Interviewer: The starting design is an antibody Fv against HxsD, a His-Xaa-Ser system protein from Chryseobacterium.

The target sequence is MREIKFIDTTLAFSLDKSLYNESVIYKCFYWYLGDYSFDLLDNVNHFRITLKSKAARPFDEEELIFRIKNDLADYKLRAIINHETQNIRELIIAKALSNYEEETIMSSIVSDPVGFDPNAIH

The Fv sequence is VH: EVKLVESGGGLVQPGGSRKLSCAASGFTFSDYNMAWVRQAPGKGPEWVAFIFPGSNVAYYADTVTGRFTISRENAKNTLYLEMSSLRSEDTAMYYCARINHGSGGSAVYDYWGQGTSVTVSS VL: DVVMTQTPLSLPVSLGDQASISCRSSQSLVNRFGNNLLHWYLQKPGQSPKLLIYKASDRASGVPDRFSGSGSGTDFTLKISRVEAEDLGVYFCSQNLYIEQTFGGGTKLEIK

Here is the predicted structure of the unmutated complex.
């Protein structure tokens, strides 16, 4: 996440197209649509994402950024695993690996066998 | 008043094709995720496909992947389902549905059309 | 897939009785925010389904307070405190723990 801006009730940031595709972005922000208006602008080298809070109150900027970073990593991992397990991989090995969050792999994988949505493999 | 009106159903032979349409009115169609949900006689509803508002990002149930295509024309407030290689198990009432995203991660079908019947029979 | 199992399949009642419908899921429907992503729909004869209850216990707009939802995790119940003729139809539970939503097979409420 780059070029992070907070203006009133709006969070805006950029995502590199080499790291994120539209499918990952839409799957991730699907879960935010209850609380935010979501907009995606397709630029030459990046996506520009805008989340506007539906409440009139300020949001916790650091908590929201942390949640978004974790959710983007989760949905990118799901996309990588879906691609790599098309023909070969057992689901157990896929949930043991988090290529995006290497520092937390051992603790999160051991404690979270449902870190992968079984229905998100398509 | 939110209205969803499906059309294009009918009797079709196995291996045949059909294109369903859903005319939407009474809301800003381009702001909403939309879905097709089907219901075989005497059975519960079954999600078929859904589509995000932008960029033709769509998802399909495993039972229809590769045979069905969901699309939308936001300028015409219209949702489509193109069905090919139809089988007897595709016989159902097909509903157009709007997805309402609530707080706390909820997503419900808050408006359904009247449905259009598709019968696949020799 | 999350499998949703409803009981009973058919529930005959007299007007004014209490009715109770069960929905059981193959896995917990509690998300990371502590919400039960379990919903109830009513399909009246000849009509499309309509939302009744969402998040296990919250009534949709215009739903009478004689309808109440309860439960958590894998076991959920819809109760009708005083059944009226307009309550006739098939009740479906559903889940949205994942983007791919699944429904129960239905419970038909029949007036004796």

How does it sit?

Designer: Every structure and outcome here is computed, and none is measured. HC and LC mark the binder's heavy and light chains, each numbered sequentially.

The Fv covers a mostly helical site. In CDR-H2, HC Phe52 lies against target Tyr26 and Tyr30, HC Val57 meets Glu22 and Tyr26, and HC Ser55 and HC Tyr59 hydrogen-bond to Glu22 and Ser23, respectively. HC His101 rests on target Tyr30 and Leu33, and LC Ile99 on Lys27, Tyr30 and Trp31. LC Arg32 forms a salt bridge with target Asp71, beside the like-charged Arg67.

Interviewer: What does HC G105A do?

Designer: This CDR-H3 glycine grazes target Trp31. The mutation is predicted to be neutral, so the baseline, our best design so far, stays. Alanine brushes target Trp31 and Asn119, probably too lightly to matter.

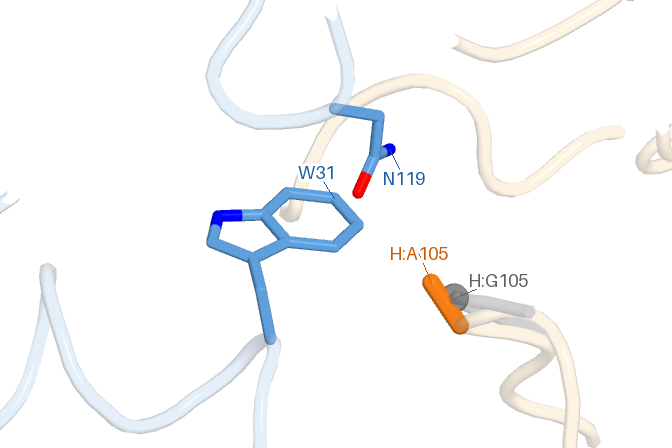
HC G105A beside target Trp31 and Asn119, with the old side chain gray, the new one orange and target residues blue. The close-ups each come from a single predicted structure, whose polar contacts are dashed; the text counts only contacts that most of the models share.

Interviewer: And HC P53M?

Designer: The proline, in CDR-H2, has no lasting target contact. This candidate ranks better and becomes the baseline. Methionine reaches target Leu33, and HC Ser55 settles against Tyr26. A long, flexible side chain plausibly covers hydrophobic surface that proline cannot reach.

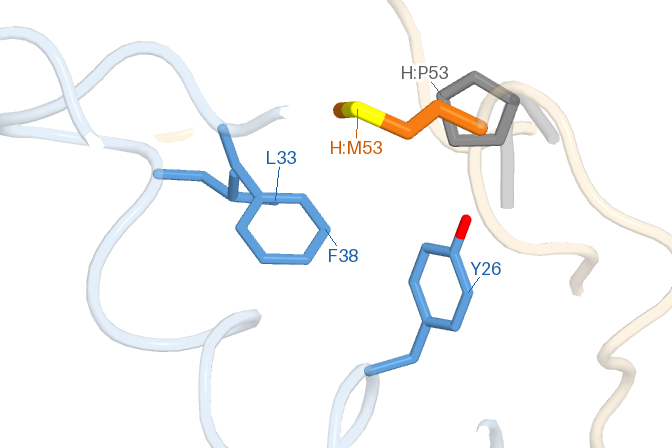
HC P53M with target Tyr26, Leu33 and Phe38.

Interviewer: What about HC N33E, H101Y and G105P together?

Designer: HC Asn33, in CDR-H1, skims target Tyr30 and Leu33, HC His101 presses on both, and HC Gly105 grazes Trp31. The predicted loss is large. No reliable pose emerges, so contacts cannot tell us which mutation is responsible.

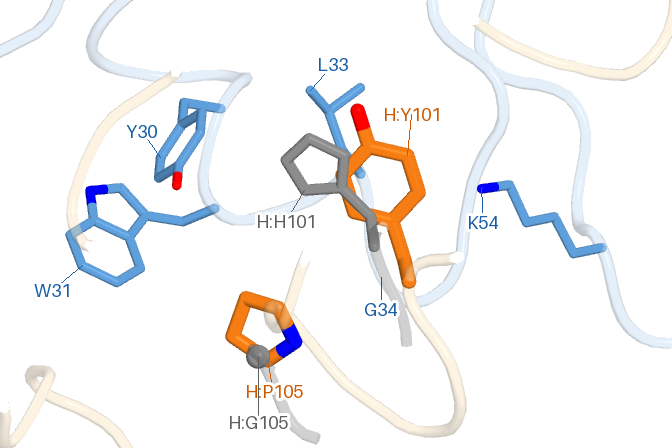
HC H101Y and G105P with target Tyr30, Trp31 and Leu33.

Interviewer: How about HC V57N, H101Q and G105M?

Designer: The valine contacts target Glu22 and Tyr26, the histidine Tyr30 and Leu33, and the glycine, faintly, Trp31. This ranks far worse. In a shifted pose, HC Asn57 hydrogen-bonds to the target's Leu40 backbone, HC Gln101 keeps only Leu33, and HC Met105 finds no stable partner. HC Phe52 also leaves target Tyr30. Losing packing on that ring may be the cost, though no mutation is isolated.

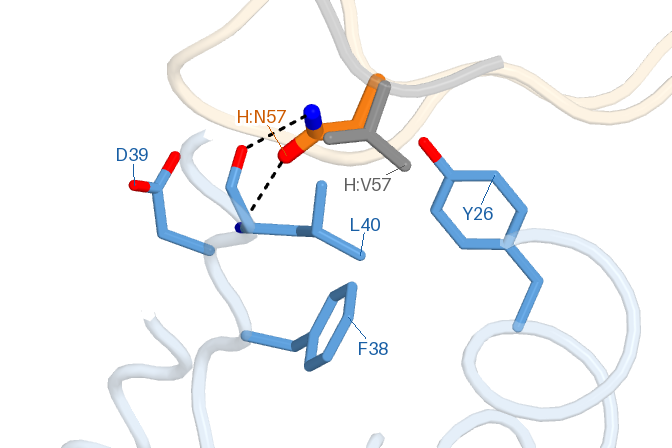
HC V57N near target Tyr26 and Leu40, with the old binder laid onto the new pose.

Interviewer: What happens with LC Y98K?

Designer: This CDR-L3 tyrosine only just reaches target Trp31. The candidate ranks about level and is not kept. The pose moves, but lysine makes similarly faint contact, suggesting the aromatic ring contributes little.

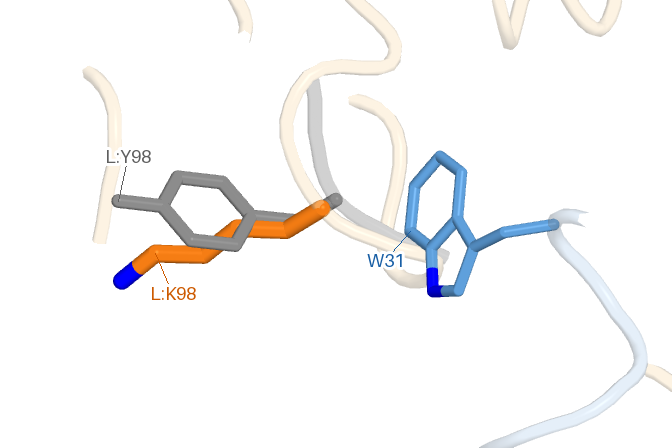
LC Y98K beside target Trp31.

Interviewer: And LC N96D, in the same loop?

Designer: The asparagine also skims target Trp31. The mutation is predicted to be deleterious. Aspartate keeps that touch, but LC Ile99 loses target Lys27. A charge may be costly to shield from water at this spot.

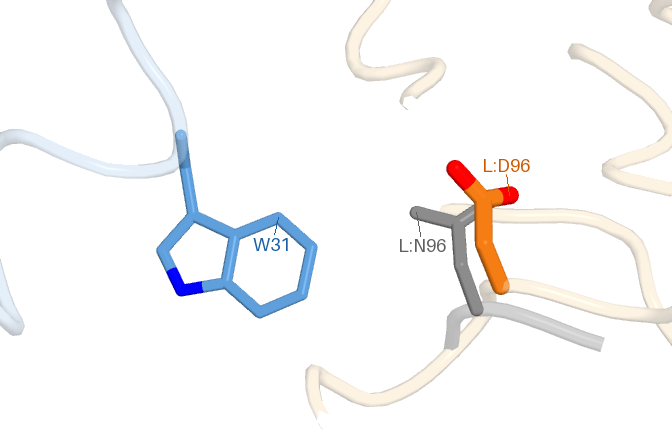
LC N96D beside target Trp31.

Interviewer: Suppose HC Y59H comes with LC L97I and Y98K?

Designer: In the baseline, HC Tyr59 leans on target Lys27, while both LC residues brush Trp31. The combination is predicted to strengthen binding, and all three mutations carry forward. HC His59 keeps the packing and adds a hydrogen bond to target Lys27, while LC Phe33 gains contact with Arg67. Either could help, but the credit belongs to the set.

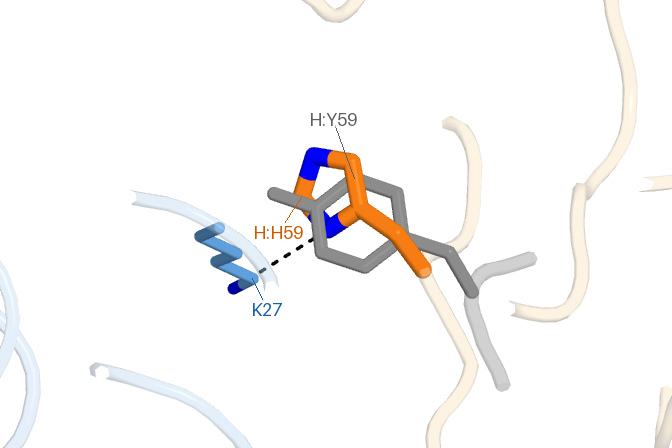
HC Y59H with target Lys27.

Interviewer: How does LC L37Q fare?

Designer: This CDR-L1 leucine lightly touches target Trp31. Glutamine is inferior by the score. It holds no target contact, and LC Arg32 parts from target Arg67, losing packing along with the like-charge pairing. The leucine may help position the loop.

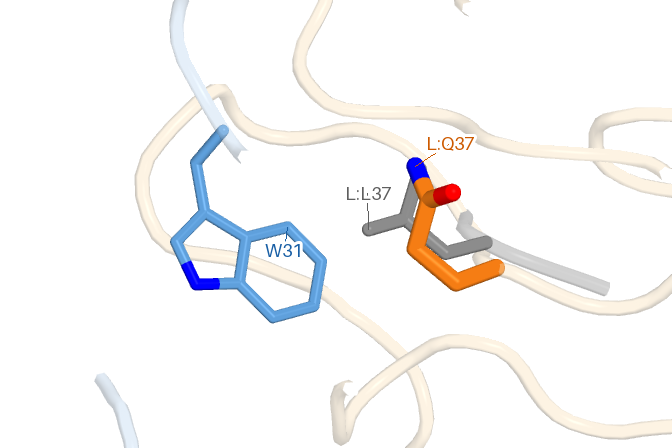
LC L37Q near target Trp31.

Interviewer: What of HC F52V?

Designer: The phenylalanine now spans target Tyr26, Lys27 and Tyr30. The mutation is predicted to weaken binding greatly. Valine retains only Tyr26, the pose shifts, and HC Met53 and HC Ser55 lose their packing. The broad ring seems to bridge neighboring helical turns and seat the rest of the loop.

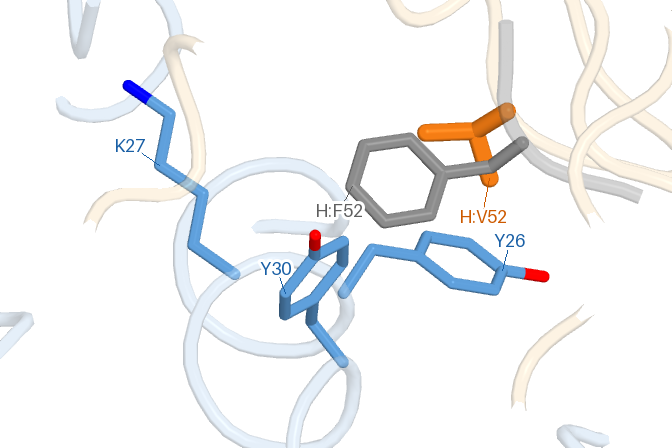
HC F52V with target Tyr26, Lys27 and Tyr30.

Interviewer: And HC G104D?

Designer: This CDR-H3 glycine's backbone hydrogen-bonds to target Asp35. The candidate ranks worse. That bond disappears, as do contacts from HC Val57 to target Ser23 and LC Phe33 to Arg67. The two carboxylates may repel, or the loop may need glycine's flexibility.

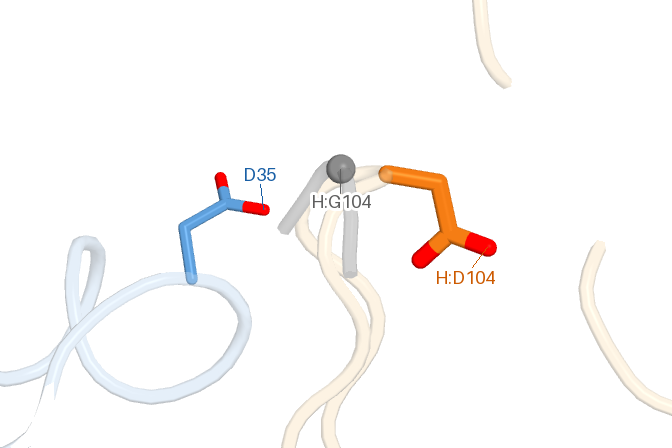
HC G104D near target Asp35.

Interviewer: What comes of HC F52L and S55K with LC N96K?

Designer: The phenylalanine covers target Tyr26, Lys27 and Tyr30, the serine meets Tyr26, and the asparagine grazes Trp31. The result is far inferior by the score, with no dependable pose to inspect. Losing the ring is a plausible cause, given HC F52V, but either lysine could contribute.

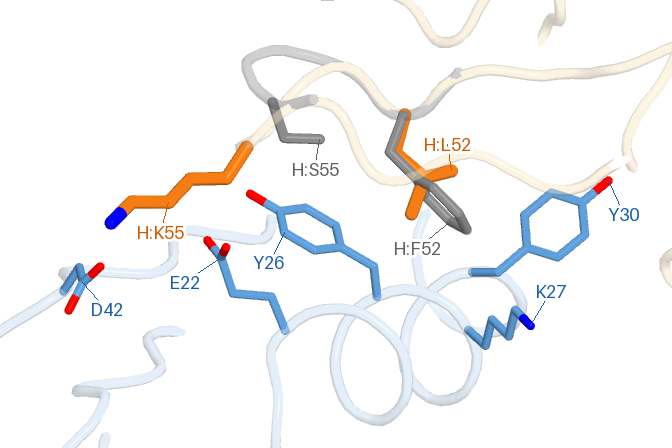
HC F52L and S55K laid onto the earlier design's pose, near target Glu22, Tyr26, Lys27 and Tyr30.

Interviewer: How do HC G54P and H59L compare with the baseline?

Designer: The glycine skims target Tyr26, and the histidine both packs against and hydrogen-bonds to Lys27. The pair brings a predicted gain and becomes the baseline. Leucine still lies against Lys27, so that hydrogen bond appears dispensable, and proline only brushes Tyr26. Leucine may suit the lysine's hydrocarbon stem, and proline may stiffen CDR-H2, but their effects cannot be separated.

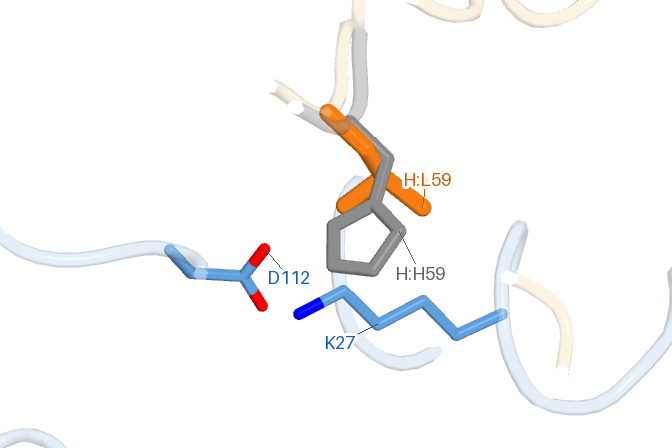
HC H59L with target Lys27 and Asp112.

Interviewer: What about HC I99V with LC N96D?

Designer: HC Ile99, in CDR-H3, has no persistent target contact, and the asparagine grazes target Tyr30 and Trp31. This is predicted to be strongly deleterious. The pose shifts, valine stays out of contact, and aspartate brushes only Trp31. LC N96D is suspect from its earlier result, though the contacts do not explain so large a drop.

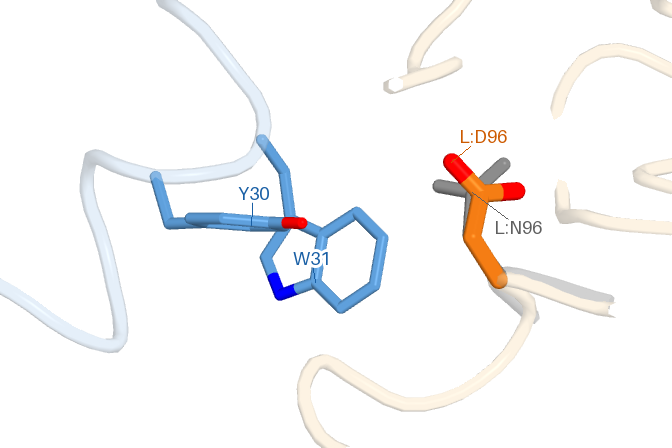
LC N96D with target Tyr30 and Trp31.

Interviewer: And HC I99V with HC A107P?

Designer: The isoleucine again lacks a target partner, and the alanine, also in CDR-H3, just reaches target Tyr30. The pair is predicted to be neutral and is not adopted. Proline nestles against target Tyr30 and Trp31, and valine grazes Tyr30. HC His101 gains a hydrogen bond to the Tyr30 backbone, and the HC Gly104 backbone regains one to Asp35. Added contacts evidently need not improve the ranking.

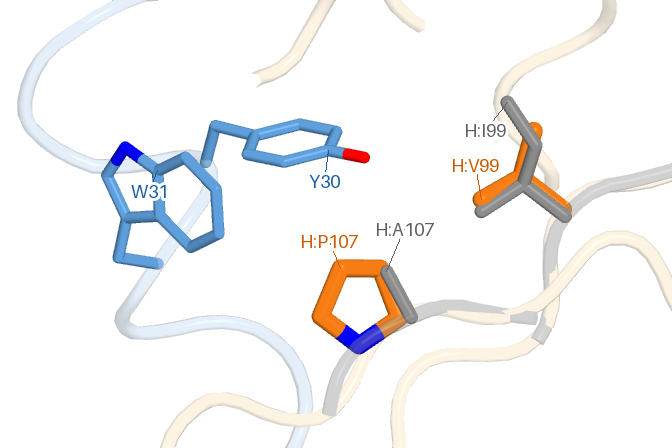
HC A107P and I99V with target Tyr30 and Trp31.

Interviewer: Which design is best overall?

Designer: The one carrying HC P53M, G54P and Y59L with LC L97I and Y98K. It ranks far better than the start, and its interface is predicted with confidence.

Its sequence is VH: EVKLVESGGGLVQPGGSRKLSCAASGFTFSDYNMAWVRQAPGKGPEWVAFIFMPSNVALYADTVTGRFTISRENAKNTLYLEMSSLRSEDTAMYYCARINHGSGGSAVYDYWGQGTSVTVSS VL: DVVMTQTPLSLPVSLGDQASISCRSSQSLVNRFGNNLLHWYLQKPGQSPKLLIYKASDRASGVPDRFSGSGSGTDFTLKISRVEAEDLGVYFCSQNIKIEQTFGGGTKLEIK

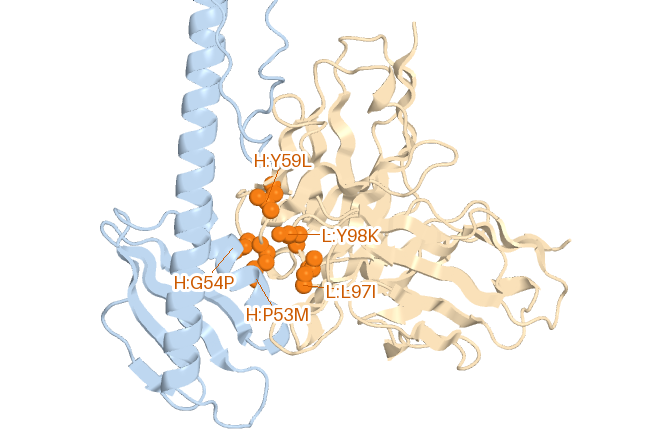
The final complex, with the target pale blue, the binder pale orange and side chains that differ from the start as orange spheres.

Interviewer: So what does this target want from a binder?

Designer: The predictions favor aromatic and hydrophobic packing across target Tyr26, Lys27, Tyr30, Trp31 and Leu33. That means a broad ring at HC 52, supported by HC Phe50 on target Tyr30, and a long nonpolar side chain at HC 53 to reach Leu33. HC 59 appears to need packing on Lys27, which leucine supplies in combination with HC Pro54. HC Val57, HC His101 and LC Ile99 fill out the patch, while LC Arg32 pairs with target Asp71 and LC Phe33 rests on Arg67.

They disfavor shrinking HC Phe52, placing aspartate at HC 104 or LC 96, and swapping LC Leu37 for polar glutamine. Both candidates replacing HC His101 also rank far worse, though other mutations accompany each.